Client: What is the target, and what design are we starting from?

Consultant: The target is a bacterial AMP-binding enzyme C-terminal domain-containing protein, and the design is an 82-residue minibinder. Every structure and outcome here reflects a prediction model's view of the interface, not a laboratory measurement.

Client: These are the sequences I have.

Target: MYPNELEDVLAALPGVLQCAAIGVPDEKSGEVIKVFIVVKPGMTVTKEQVMEHMRANVTGYKVPRQIEFRDALPTTNVGKILRRELRDEELKKQGLKKIA

Starting binder: NKKERKKKKKYYEYLEKKFRKRAKKLIKKAFKRKGKAGEATDKIINLYAVLIQDEFYDYLEDSPDGNPEDILEMAVDYYLNQ

This is the structural model for those sequences.
Amino acid sequence: MYPNELEDVLAALPGVLQCAAIGVPDEKSGEVIKVFIVVKPGMTVTKEQVMEHMRANVTGYKVPRQIEFRDALPTTNVGKILRRELRDEELKKQGLKKIA
Amino acid sequence: NKKERKKKKKYYEYLEKKFRKRAKKLIKKAFKRKGKAGEATDKIINLYAVLIQDEFYDYLEDSPDGNPEDILEMAVDYYLNQ
């Protein structure tokens, strides 16, 4: 999945400070989209608001099935979001690891 | 600009389509090399293919003029290292 389109759409939702989109393996559909959202201080963004916004702007499997709100996202020293770390977290949740 | 973003999107969609089957082939090969061929179910191959394809895009974003074949191999190695 090419994440830039989804992240651009998410960033346009009022109250979103930072966001990231990753693909997550799914038994039924093969892949679902998970998004991570950091909300601006003093603002509120609900799961329902995110879903309404995304359904209006993307189609098909690109509509997120999983939404996680966080206080911060993993970044480099220059502020680039590290999607690899988010994927590694999801790999661990599935009970999988890099094969040895 | 808009034309450049559209060209980049089309290029990445072409690469995704071209390398999807190759990524799955490399995944199967890695499991066989580790003596785990019986664990390489369609479900498990798809799981790693999803992760590897996203990693491939991250590498390609950092090295847009890089050889896509080499970049795919780097992404495979991250999850299925030798």
């Amino acid at each position: 999945m090419y994440p830039n389109e989804l992240e651009d759409v998410l960033a346009a939702l009022p109250g979103v400070l930072q966001c990231a989109a990753i693909g997550v393996p799914d038994e039924k559909s093969g892949e679902v989209i998970k998004v991570f959202i950091v909300v601006k201080p003093g603002m509120t963004v609900t799961k329902e608001q995110v879903m309404e916004h995304m359904r209006a702007n993307v189609t098909g499997y690109k509509v997120p099935r999983q939404i996680e709100f966080r206080d911060a996202l993993p970044t480099t020293n220059v502020g680039k979001i590290l999607r690899r770390e988010l994927r590694d977290e999801e790999l661990k949740k599935q009970g999988l690891k890099k094969i040895a | 600009n808009k034309k450049e973003r559209k060209k980049k999107k089309k290029y990445y969609e072409y690469l995704e389509k071209k390398f999807r089957k190759r990524a799955k082939k490399l995944i199967k090969k890695a499991f066989k090399r580790k003596g785990k061929a019986g664990e390489a179910t369609d479900k498990i191959i798809n799981l790693y293919a999803v992760l590897i394809q996203d990693e491939f895009y991250d590498y390609l974003e950092d090295s847009p003029d890089g050889n896509p074949e080499d970049i795919l191999e780097m992404a495979v190695d991250y999850y299925l290292n030798q």

How do they sit together?

Consultant: The binder's second helix lies across the target's G23 to P25 strand and the helix bearing R83, R84, R87 and L91, with acidic side chains facing the arginines. Its first and third helices reach the target's tail, around K97 to A100. Each mutant is compared with the parent sequence, meaning the best design so far.

Client: Take L51E. The binder's L51 rests against target R87 and L91.

Consultant: By the model, this mutant is far less likely to bind. No reliable pose emerges. Even with an arginine nearby, a charge is probably costly against the greasy L91.

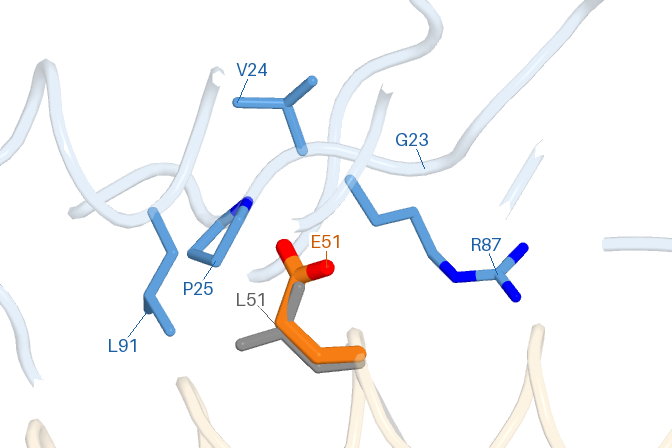
L51E near target P25, R87 and L91, with the old side chain gray, the new one orange and target residues blue. Only one of the repeated predictions is pictured each time, with dashes for its possible hydrogen bonds; the description keeps to bonds found in a majority of the models.

Client: What about K9R? The lysine pairs with target E5 and lies near the like-charged K62.

Consultant: The predicted chance of binding is about the same. Arginine lies against target Y2 and E5, keeping the positive charge with no evident advantage.

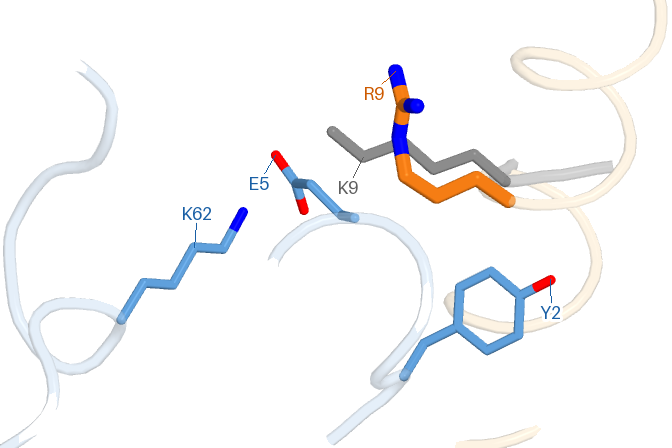
K9R with target Y2, E5 and K62.

Client: In Y79K, the original tyrosine hydrogen-bonds to target R87, touches L91 and pairs backbones with I99.

Consultant: Binding becomes much less likely, and the model cannot place the binder with confidence. Lysine presumably loses the ring's packing while bringing positive charge toward R87.

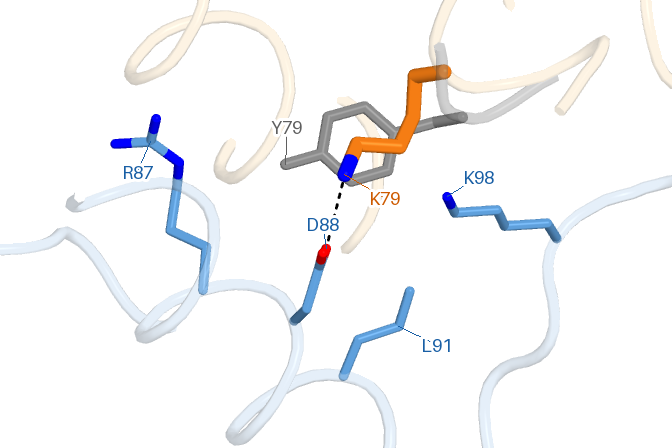
Y79K with target R87, D88, L91 and K98.

Client: And D58R? That aspartate forms salt bridges with target R83 and R87.

Consultant: The model rates this mutant far less likely to bind and finds no dependable pose. Reversing the charge probably turns attraction to those arginines into repulsion.

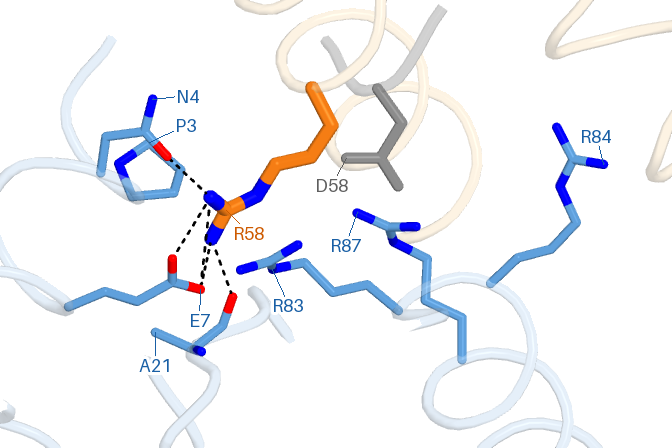
D58R with target R83, R84 and R87.

Client: Y48N replaces a tyrosine that hydrogen-bonds to the backbone of target K97.

Consultant: The modelled likelihood of binding drops sharply, with no trustworthy placement. Asparagine can form hydrogen bonds too, but it may lack the reach and surface of the ring.

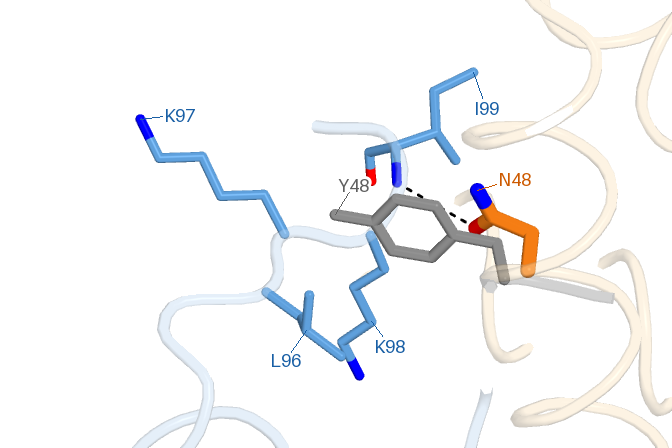
Y48N with target L96, K97, K98 and I99.

Client: How does K34A fare? The lysine touches target A100 and hydrogen-bonds to its backbone.

Consultant: It is about as likely to bind as the parent sequence, by the model. Alanine only grazes A100, so the lysine's hold on the tip of the tail seems dispensable.

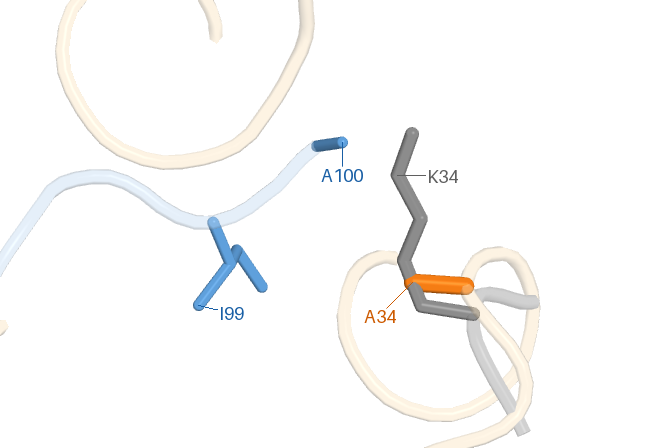
K34A with target I99 and A100.

Client: What does L51F do, again replacing the leucine against target R87 and L91?

Consultant: This mutant is more likely to bind, by the model, and becomes the parent sequence. Phenylalanine keeps those neighbors and also reaches target P25, E90 and Q94. The broader ring probably fills the space between strand and helix better, although binder N46 loses its hydrogen bond to target G30, and binder E61 its salt bridge to R83.

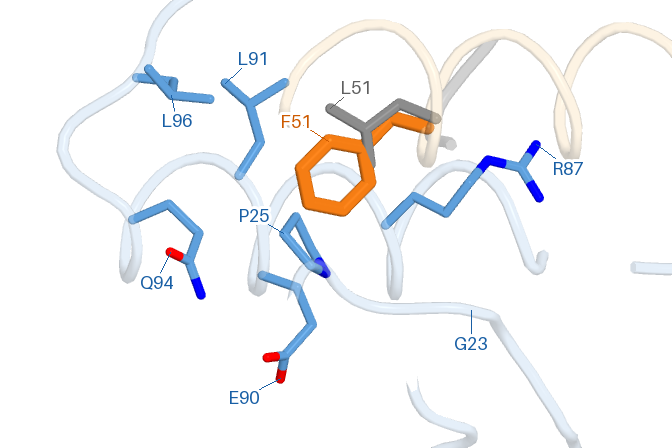
L51F with target P25, R87, E90, L91 and Q94.

Client: Now D54G. The aspartate hydrogen-bonds to the backbones of target M1 and G23, touches R87 and sits near E31.

Consultant: The model finds binding more likely, so G54 joins F51 in the parent sequence. Glycine only brushes R87. Removing a negative charge beside E31, or relieving crowding, may outweigh the lost hydrogen bonds.

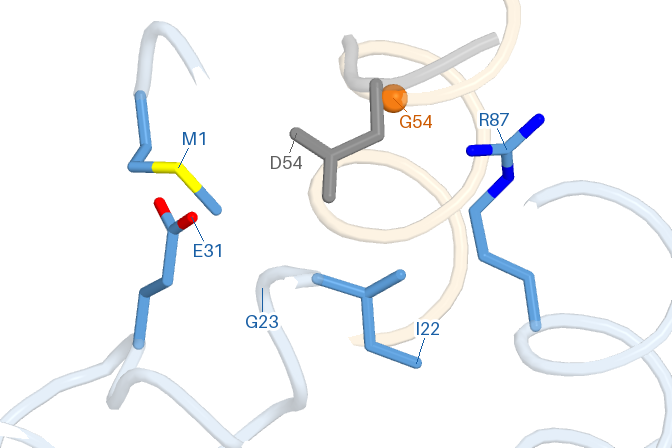
D54G with target M1, G23, E31 and R87.

Client: K43Q changes a lysine that forms a salt bridge with target E27.

Consultant: The predicted odds of binding hardly move. Glutamine makes no lasting contact with the target, which suggests that this salt bridge contributes little.

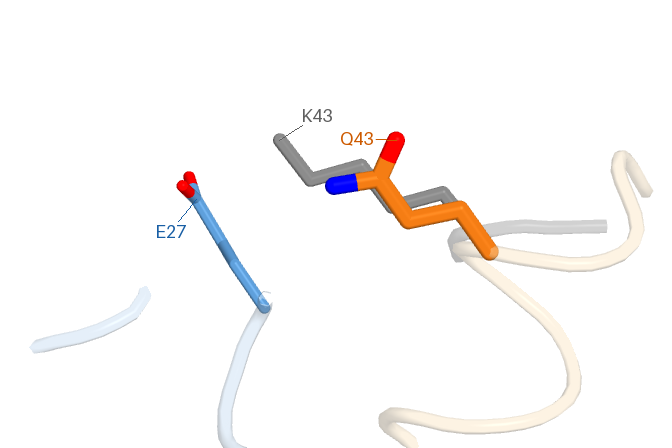
K43Q with target E27.

Client: What happens with G54Y, where the glycine just skims target R87?

Consultant: By the model, it is less likely to bind. Tyrosine touches target M1, P3, G23, E31 and R87, hydrogen-bonding to E31 and the M1 backbone. Those added contacts don't explain the decline, but since glycine also outdoes aspartate, the site may have little room for a side chain.

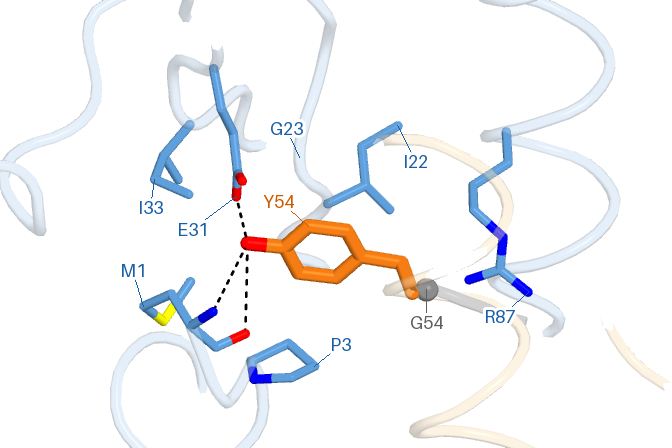
G54Y with target M1, P3, G23, E31 and R87.

Client: Consider Y48T. In this parent sequence, the tyrosine lies against target L91 and L96 and still bonds to the K97 backbone.

Consultant: The model makes this mutant less likely to bind. Threonine holds no consistent target contact. Like asparagine, it is probably too short to span the gap to the tail.

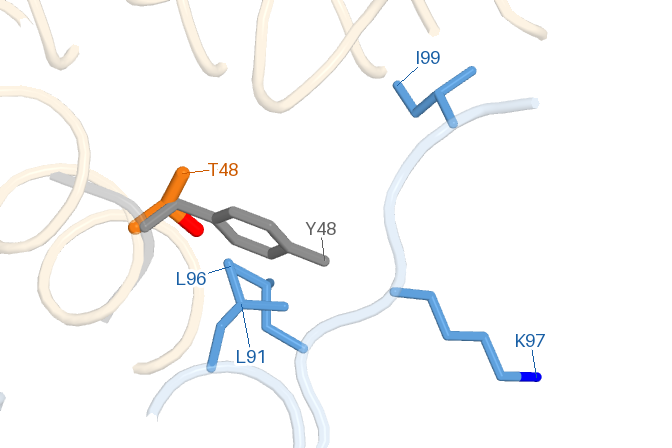
Y48T with target L91, L96, K97 and I99.

Client: And F31L, where the binder's phenylalanine leans on target I99?

Consultant: Binding is predicted to be about equally likely. Leucine scarcely reaches I99, while binder K36 now touches it and K34 stops packing against target A100. This edge appears able to rearrange at little cost.

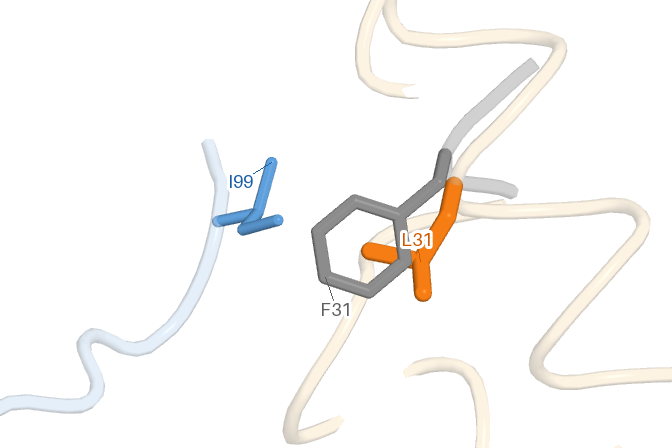
F31L with target I99.

Client: N81D alters a binder loop residue that only grazes target I99 and A100.

Consultant: The model sees it as no more or less likely to bind. Aspartate has only a glancing contact with I99, so the added charge probably has little to act on.

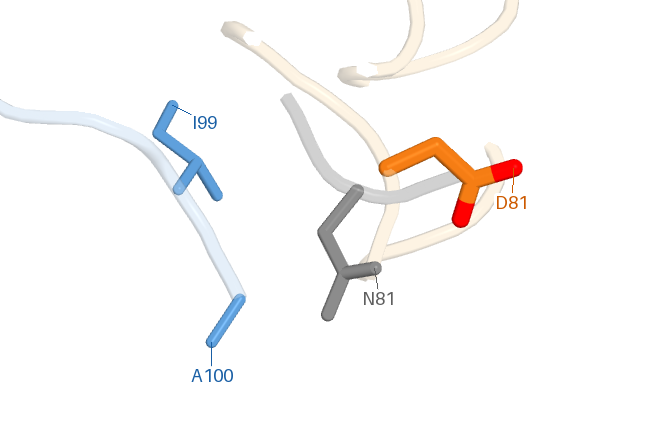
N81D with target I99 and A100.

Client: What about F51R? The ring sits among target P25, R87, E90, L91 and Q94.

Consultant: That mutant is much less likely to bind, by the model. Arginine still touches P25 and L91 and hydrogen-bonds to the E90 backbone, but no longer packs against R87 or Q94. Taken with the glutamate result, this suggests a site that wants a hydrophobic side chain and resists either charge.

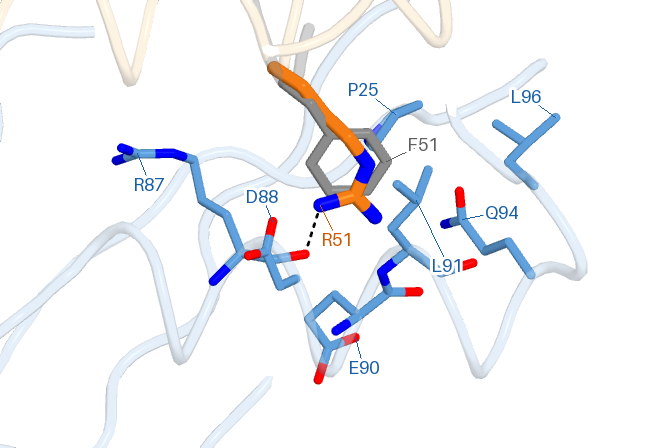
F51R with target P25, R87, E90, L91 and Q94.

Client: Y57D replaces a binder tyrosine resting on target M1.

Consultant: The model judges it more likely to bind, and D57 enters the parent sequence. Aspartate hardly meets M1. Elsewhere, binder Q82 settles against target K98 and I99 and pairs backbones with I99, while salt bridges from binder R5 to target D8 and binder K43 to target E27 disappear. Binder E13 also no longer sits near the like-charged target E5. The local contacts don't explain the gain, which may come from a shift in how the binder sits.

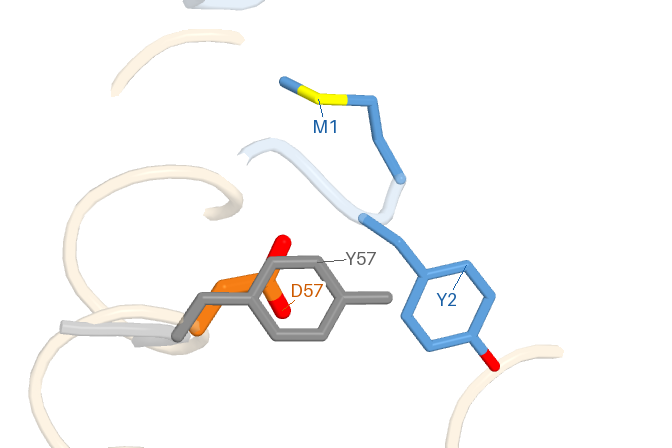
Y57D with target M1 and Y2.

Client: How about L47I? The leucine contacts target P25 and L96.

Consultant: Its modelled chance of binding is essentially unchanged. Isoleucine keeps both contacts and adds target Q94, which binder F51 stops touching. Either hydrophobic shape seems to serve.

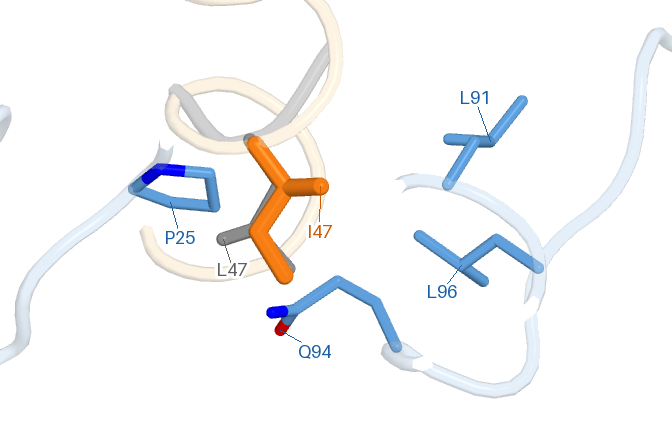
L47I with target P25, Q94 and L96.

Client: What does K9R do in this parent sequence, where the lysine has no stable target contact?

Consultant: Here it is less likely to bind, by the model. Arginine touches target Y2 and forms a salt bridge with E5, but approaches the positive K62. At the tail, binder N81 loses its backbone pairing with target I99, and binder Q82 leaves K98. L47I loses those too without harm, so the cause is unclear. The earlier neutral result suggests that this mutation's effect depends on the rest of the binder.

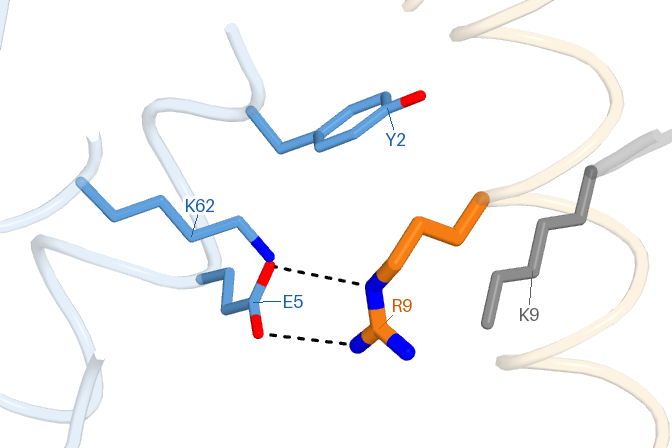
K9R with target Y2, E5 and K62, with the old binder laid onto the new pose.

Client: And Y78R? The tyrosine lies against target R84, D88 and K98, hydrogen-bonding to D88 and K98.

Consultant: Binding is far less likely in the model's view. Arginine makes a salt bridge with D88 but sits close to the positive R84 and K98, and that repulsion probably outweighs it. Binder Y48 also loses contact with target L91, and binder Y79 its hydrogen bond to R87.

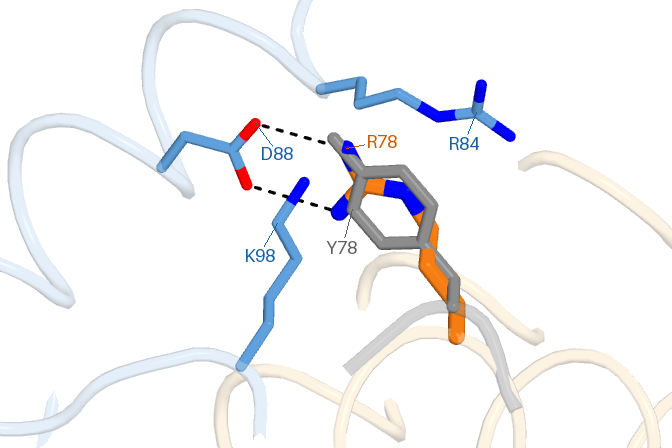
Y78R with target R84, D88 and K98.

Client: Which design comes out best overall?

Consultant: The one carrying L51F, D54G and Y57D. By the model, it is far more likely to bind than the starting design, and its interface is predicted with confidence.

Final binder: NKKERKKKKKYYEYLEKKFRKRAKKLIKKAFKRKGKAGEATDKIINLYAVFIQGEFDDYLEDSPDGNPEDILEMAVDYYLNQ

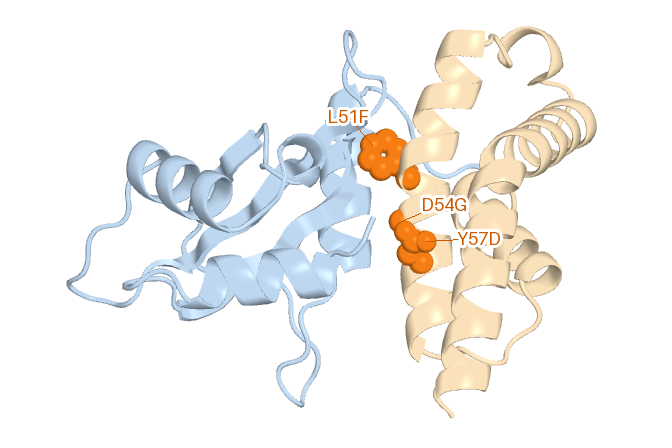
The whole final complex, with the target pale blue, the binder pale orange and the side chains that differ from the start as orange spheres.

Client: So what does this target want from a binder?

Consultant: The predictions favor a hydrophobic center with acidic residues alongside. At binder position 51, phenylalanine does best of those tried, fitting among target P25, R87 and L91. Next to it, position 47 takes leucine or isoleucine. Glycine is favored at 54, facing the target's strand, and aspartate over tyrosine at 57.

The binder's tyrosines also appear to carry the interface, combining packing with hydrogen bonds: Y48 to the target's K97 backbone, Y78 to D88 and K98, and Y79 to R87. Binder D58 answers target R83 and R87 with negative charge. Binder E55, E61 and D62 also form salt bridges with that basic patch, though no mutant tests them. Binder positions 31, 34, 43 and 81 tolerate the changes tried.

The predictions argue against either charge at binder position 51, positive residues at 58, 78 or 79, short polar side chains at 48, bulk or negative charge at 54, and arginine at 9 in the final design. An extra hydrogen bond or salt bridge is not enough if the side chain suits its surroundings poorly.